Reshaping a nanobody against a DUF3303 domain-containing protein

The target, a DUF3303 domain-containing protein: MKIMSTYSLRAGCVPEAANRFISGKGTPPAGITLLGRWHKSDSSGGYALYETDDPAKLFEFAASWSDVLELHSHLVVEDDVAGPALAKIYGGK

The starting nanobody, numbered sequentially like the target: EVQLVESGGGLVQAGGSLRLSCVASGIDIEYRTFAWYRQPPGNERDWVATIMPRAIFYADSVKGRFTVSRDNAKNTLYLQMNSLEPEDTATYYCWDPQDNIWGQGTLVTVSS

Co-folded model of the target and the binder:
């Protein structure tokens, strides 16, 4: 499964969140693959794309950051999934 | 099993240089994040540097003097330490945050 996480820094938490990130603690544990991470240009938060079959591990990792981040997660699919599905449903119509 | 083994520590005079190695086994270091930490005698571990697939960050106390790199063919991380100061005296560790594995450390002593 692929999950897009959107997150925002909580008020007063910028130094703590920044130091966790730069020291390597933004790395997800084994069982979760970080496919990409993007920081908003206003430094208010970012986006991270994960791949995992273990939602419990992802929840635990996200919860470990929720003291400094507000997080929202969305199941997503990419073109190699969406394209064939849409072609099956709508192709030649 | 993931293992990290540091080496290259020793005694060096202030102003000198050392290169530390961290040899990984059980994983491929390519496209992974690792960090270097150090523990001065009688103190907590301090963050030194982080190497990500496309980024490297340094603590202010070592920036410009220390360089992190990787050799994917040897599955080895390096910490090049230049212009060493007595305050750099510590046991140096490499860390794999993904598997939460630490090496056993290598001691660096910088004499004045």
């Amino acid at each position: 499964m692929k999950i897009m996480s959107t997150y925002s820094l909580r008020a007063g938490c910028v130094p703590e969140a920044a130091n966790r990130f730069i020291s390597g603690k933004g790395t997800p544990p084994a069982g979760i693959t970080l496919l990409g991470r993007w920081h908003k240009s206003d430094s208010s938060g970012g986006y991270a794309l994960y791949e995992t079959d273990d939602p419990a591990k992802l929840f635990e990792f996200a919860a470990s950051w929720s003291d400094v981040l507000e997080l929202h997660s969305h199941l997503v699919v990419e073109d190699d999934v969406a394209g064939p599905a849409l072609a099956k449903i709508y192709g030649g119509k | 099993e993931v293992q990290l083994v540091e080496s290259g520590g020793g005694l060096v005079q202030a102003g000198g240089s050392l290169r530390l190695s961290c040899v990984a086994s059980g994983i491929d270091i390519e496209y992974r994040t690792f960090a270097w930490y150090r523990q001065p005698p009688g103190n907590e571990r301090d963050w030194v540097a982080t190497i990500m697939p496309r980024a490297i960050f340094y603590a202010d106390s070592v920036k410009g003097r220390f360089t992190v790199s990787r050799d994917n063919a040897k599955n080895t991380l390096y910490l090049q330490m230049n212009s060493l100061e007595p305050e750099d005296t510590a046991t140096y560790y490499c860390w794999d945050p993904q598997d939460n594995i630490w090496g056993q450390g290598t001691l660096v002593t910088v004499s004045s």

All structures and outcomes here are computed, and none has been measured in a lab.

What happens with A to Y at position 35 in CDR1 and Q to I at position 98 in CDR3? Predicted binding is far weaker than for the starting design, our first reference. In that design, A35 grazes target S23, while Q98 shares a backbone hydrogen bond with target A30. The variant has no reliable pose, so crowding by the large tyrosine is only a guess.

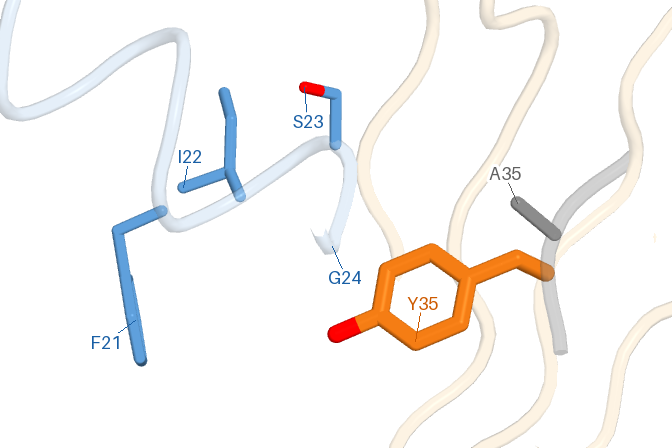
A to Y at position 35 near target F21 to G24, with old side chains gray, new ones orange and target residues blue. These views use one predicted model apiece and draw its polar contacts as dashes; only those that persist from model to model count as bonds in the text.

How does CDR3 take P to A at position 97 and D to P at position 99? It underperforms badly in silico, with no dependable pose. P97 normally rests against target T27, and D99 skims target A30. Proline restricts the backbone, so moving it may reshape the loop.

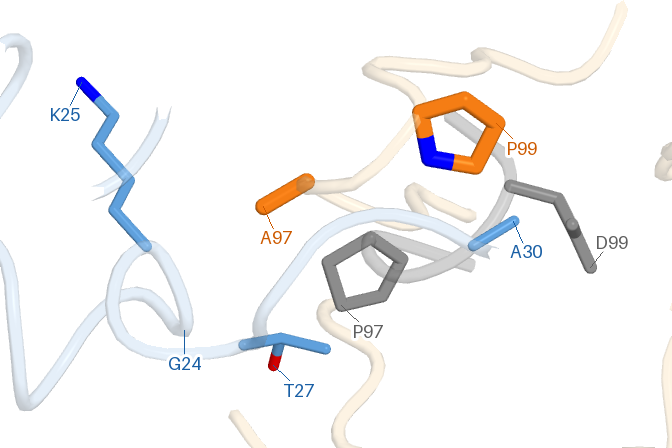
P to A at 97 and D to P at 99, with target T27 and A30.

What about R to K at position 54 in CDR2, with D to N at position 99? Predicted binding is stronger, and this becomes the reference. Neither residue at 54 holds a lasting contact, and N99 brushes target A30 just as aspartate does. A negative charge is gone, but the contacts don't explain the gain.

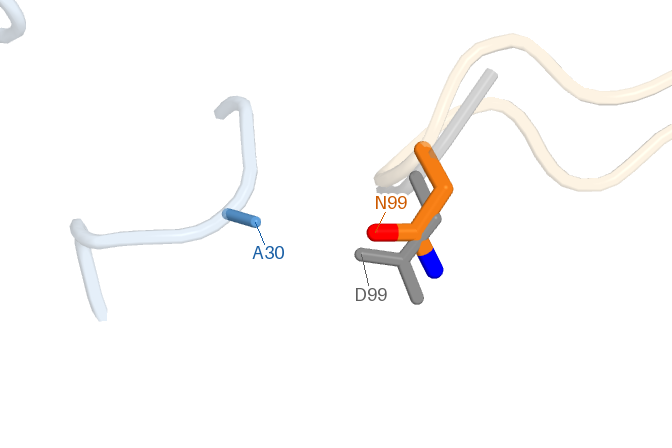
D to N at 99, beside target A30.

What comes of A to V at position 35, F to L at position 57 and P to V at position 97? The design is predicted to bind far more weakly. In the reference, F57 in CDR2 lies against target F21 and I22, and P97 against target G24 and T27. All three replacements are hydrophobic, yet no convincing pose emerges, suggesting that shape matters too.

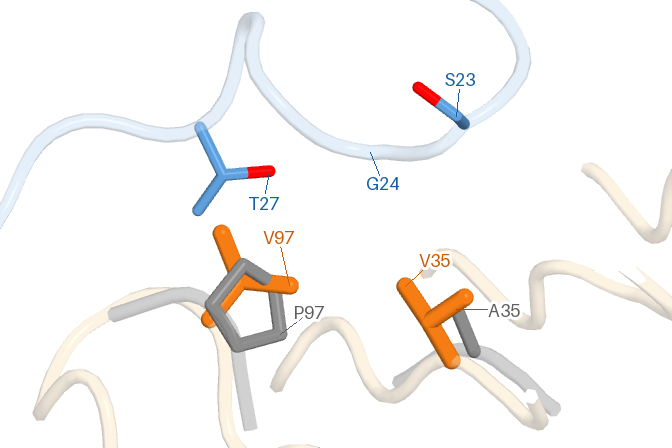
P to V at 97 and A to V at 35, with target S23, G24 and T27.

And F to L at position 57 with N to W at position 99? Predicted binding is about the same, so the reference stays. The smaller L57 keeps target I22 but loses F21, while the broad W99 settles against target A30. A loss and a gain may be cancelling out.

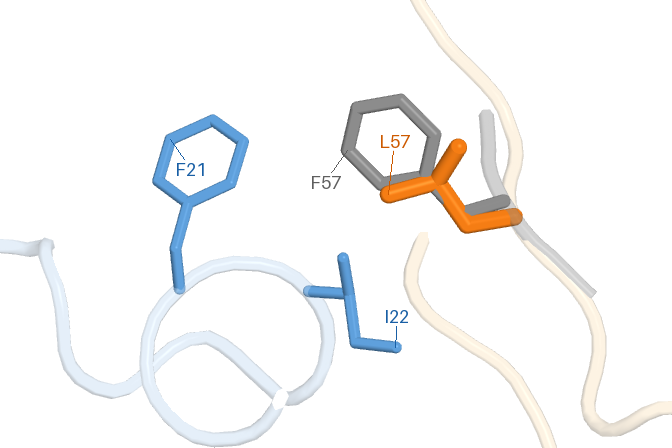
F to L at 57, beside target F21 and I22.

How does A to Y at position 35 fare alongside T to Q at position 50 in CDR2? It falls far below the reference in silico and yields no trustworthy pose. T50 hydrogen-bonds to the backbone of target I22. Glutamine can also donate a hydrogen bond, but may be too long for this spot.

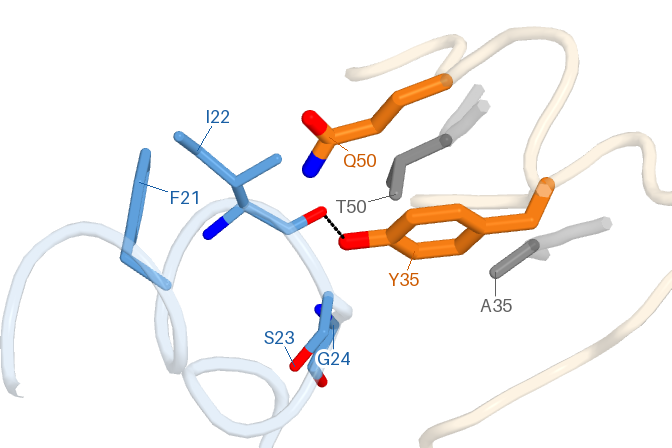
A to Y at 35 and T to Q at 50, with target F21 to G24.

What if CDR1 takes Y to D at position 31 and T to D at position 33? This trial outperforms the reference in silico and replaces it. Where T33 only grazes target G24 and T27, D33 sits against T27 and hydrogen-bonds to it. A carboxylate is a good acceptor, making this a plausible source of the gain. Position 31 has no steady contact either way, though its swap may contribute.

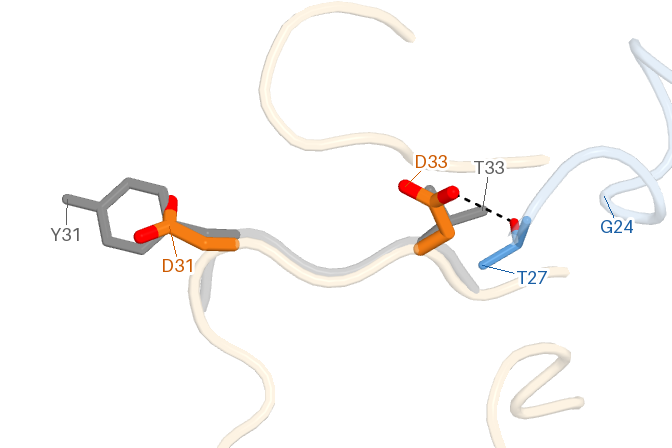
T to D at 33 and Y to D at 31, with target G24 and T27.

Where do T to L at position 50, W to F at position 95 and P to R at position 97 lead? Predicted binding is much weaker, and the pose is uncertain. Leucine lacks the hydroxyl that T50 offers target I22. In CDR3, phenylalanine is smaller than the W95 that covers target G24 and K25, and arginine puts a long, charged chain where proline meets target T27.

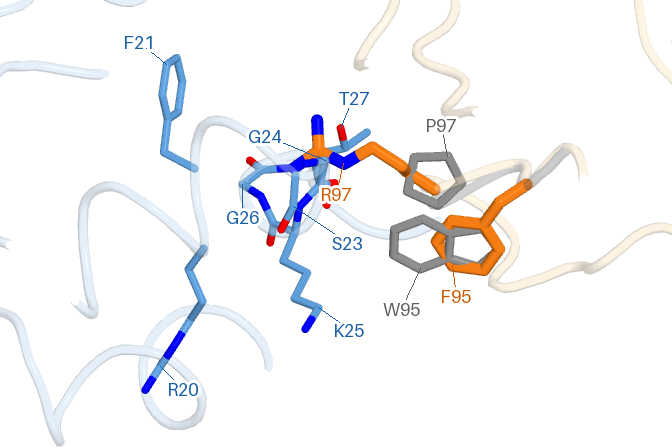
P to R at 97 and W to F at 95, overlaid on the reference pose with target R20, F21 and S23 to T27.

What about T to S at position 50, W to Y at position 95 and P to L at position 97? The variant is predicted to bind much more weakly. S50 hydrogen-bonds to the backbone of target I22 and S23, and L97 meets target G24 and T27, but Y95 loses target G24 and hardly reaches K25. Elsewhere, framework Y37 loses its hydrogen bond to target S23, M52 leaves target F21, and Q98 shifts its packing from target A30 to T27. Local gains apparently come with a disturbed overall fit.

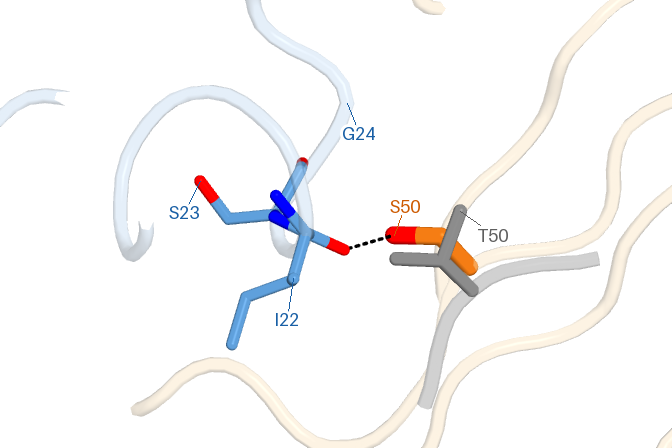
T to S at 50, with target I22, S23 and G24.

What follows from A to L at position 35 and F to N at position 57? Predicted binding drops sharply. L35 does fit against target S23 and G24, but N57 makes no lasting contact, and Q98 stops packing against target A30. A small polar amide probably suits the hydrophobic target pair F21 and I22 poorly.

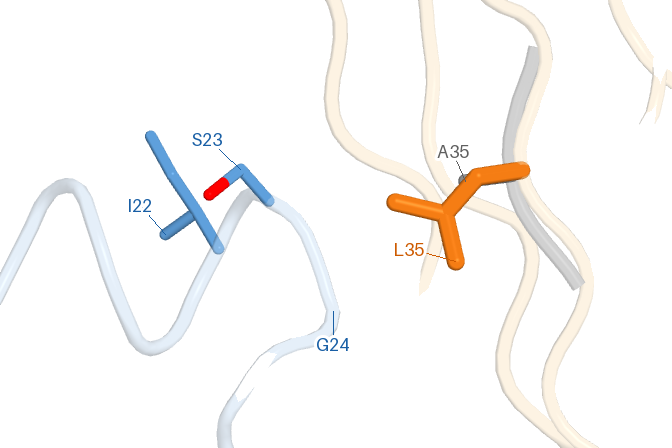
A to L at 35, with target I22, S23 and G24.

How do D to K at position 33 and F to L at position 57 fare? They underperform heavily in silico, without a credible pose. Lysine reverses the charge of the residue bonded to target T27 and cannot accept a hydrogen bond. Since L57 is tolerated alongside W99, suspicion leans toward K33.

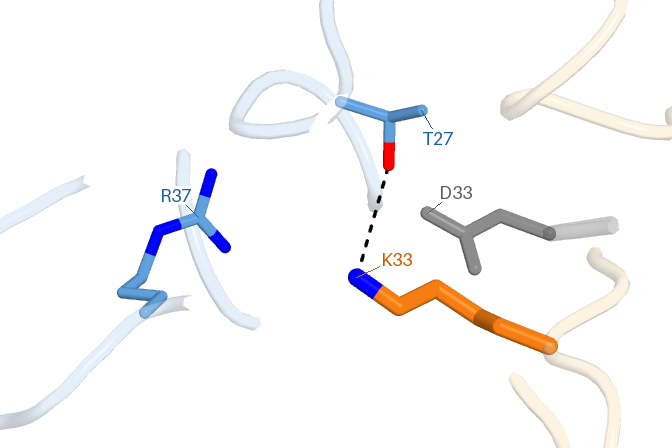
D to K at 33, with target T27 and R37.

What about A to T at position 35 with T to R at position 50? Predicted binding is far weaker, and the model cannot place the nanobody with confidence. The original residues sit by target S23 and I22, respectively, where a long arginine may be hard to accommodate.

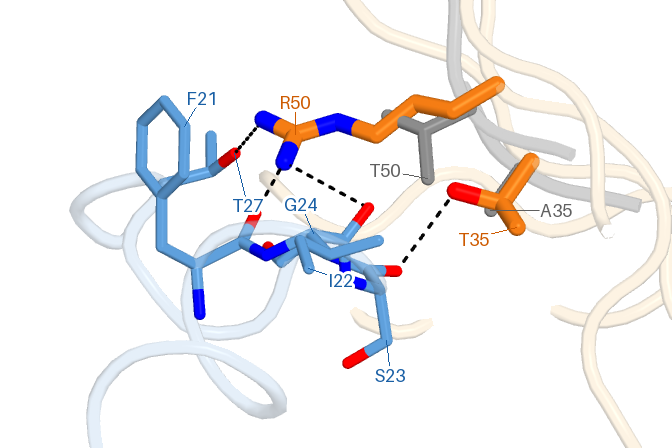
T to R at 50 and A to T at 35, with target F21 to G24 and T27.

What do D to E at position 33 and P to V at position 97 do? The design is predicted to bind far more weakly, with no settled pose. Both original residues touch target T27. Glutamate keeps the charge but reaches farther, and valine gives up proline's ring, so either could upset the fit.

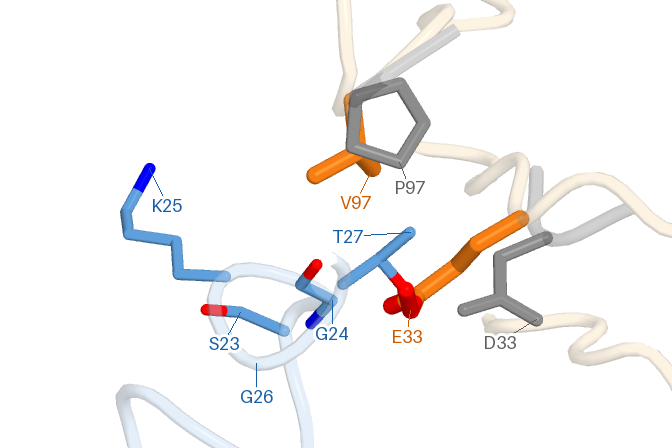
D to E at 33 and P to V at 97, with target S23 to T27.

How does CDR2 handle T to E at position 50 and F to W at position 57? It does much worse in silico, and no reliable pose appears. Charged glutamate cannot donate a hydrogen bond to the backbone of target I22 as threonine can, and tryptophan adds bulk beside target F21.

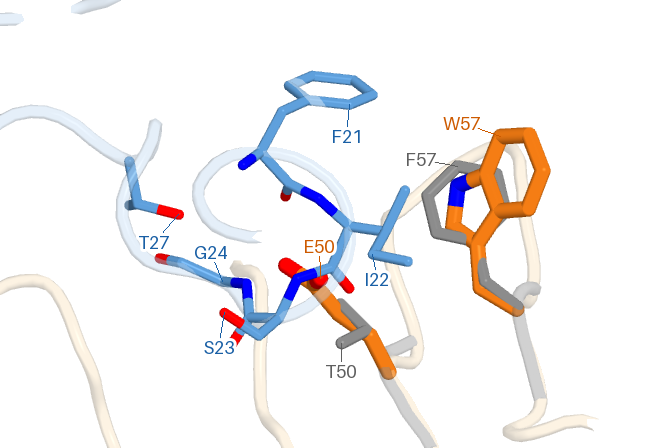
F to W at 57 and T to E at 50, overlaid on the reference pose with target F21 to G24 and T27.

And T to E at position 50 with N to D at position 99? Predicted binding is much weaker, again without a dependable pose. D99 merely restores the starting residue near target A30, so losing threonine's bond to target I22 is the likelier cause.

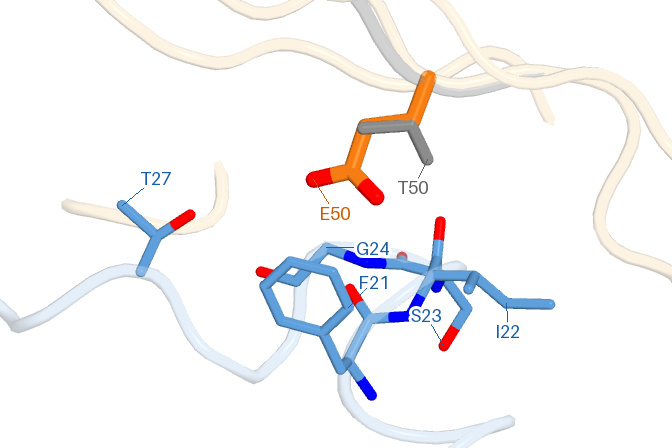
T to E at 50, overlaid on the reference pose with target F21 to G24 and T27.

What comes of T to S at position 50, F to D at position 57 and N to D at position 99? The variant underperforms by a wide margin in silico, and its pose is unresolved. Serine keeps a hydroxyl, but aspartate brings charge to the hydrophobic target F21 and I22, probably a poor match.

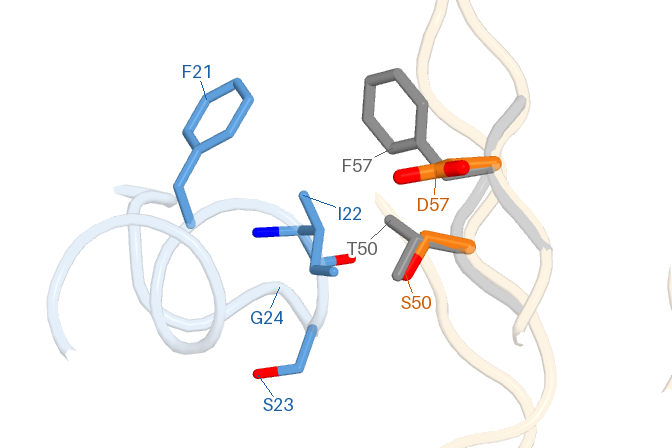
T to S at 50 and F to D at 57, overlaid on the reference pose with target F21 to G24.

What about I to V at position 29 in CDR1, with Q to A at position 98 and N to D at position 100 in CDR3? This design is predicted to bind more tightly and becomes the reference. A98 gives up glutamine's packing against target P29 and A30 but keeps the backbone hydrogen bond to A30, which needs no long side chain. Positions 29 and 100 of the nanobody have no steady contact before or after, leaving the gain unexplained.

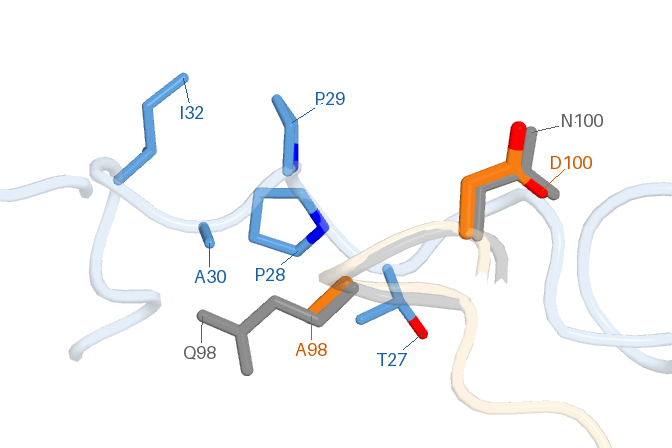
Q to A at 98 and N to D at 100, with target T27 to A30 and I32.

Where do D to E at position 33, W to F at position 95 and P to S at position 97 lead? Predicted binding is far weaker, with no convincing pose. Together they alter the residues that meet target G24, K25 and T27, and no single swap can be blamed.

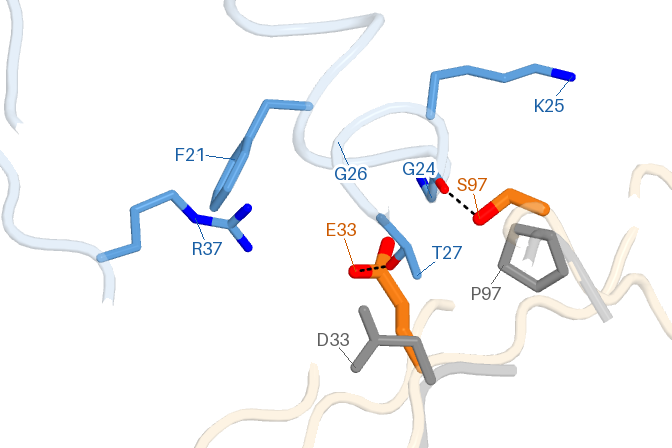
D to E at 33 and P to S at 97, with target G24 to T27 and R37.

What happens with D to H at position 33 and A to E at position 98? The pair underperforms markedly in silico. Yet H33 still touches and hydrogen-bonds to target T27, E98 keeps the backbone bond to target A30, and framework W47 gains a hydrogen bond to the backbone of target I22. The contacts don't account for the drop.

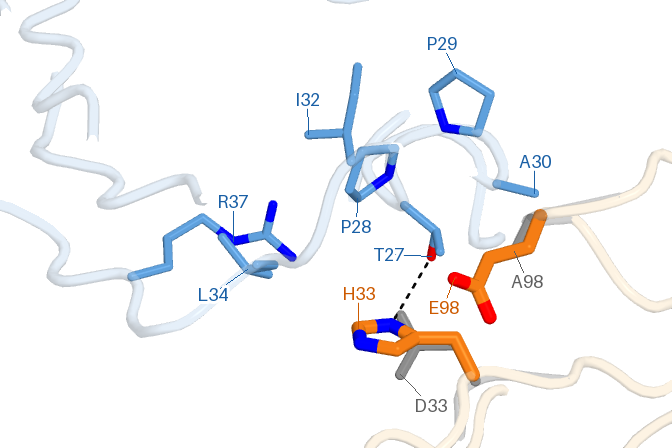
A to E at 98 and D to H at 33, with target T27 to A30 and R37.

The best design overall carries V29, D31, D33, K54, A98, N99 and D100. It far outperforms the start in silico, although its modelled interface is only moderately certain.

Its sequence: EVQLVESGGGLVQAGGSLRLSCVASGIDVEDRDFAWYRQPPGNERDWVATIMPKAIFYADSVKGRFTVSRDNAKNTLYLQMNSLEPEDTATYYCWDPANDIWGQGTLVTVSS

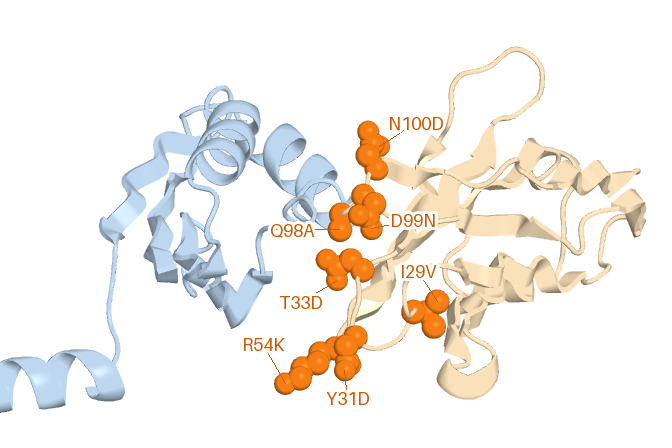
The final complex, with the target pale blue, the nanobody pale orange and side chains that differ from the start as orange spheres.

The predictions favor a binder that follows the target from the helical F21 to S23 into the loop running to A30. Hydrophobic W47, M52 and F57 cover that helical stretch, while the hydroxyl-bearing T50 and Y37 bond to the backbone of target I22 and S23. Y37, W47 and M52 are never varied, so their alternatives are unknown. Along the loop, the favored arrangement has a broad tryptophan at binder position 95 over target G24 and K25, proline at 97 and a short, acidic aspartate at 33 against target T27, and alanine at 98 with its backbone bonded to target A30.

The predictions disfavor enlarging binder A35, putting polar residues at 57, and replacing D33, T50, W95 or P97, even with close relatives. Because every trial combines swaps, these are patterns rather than isolated effects, and keeping or adding a contact does not by itself ensure tighter predicted binding.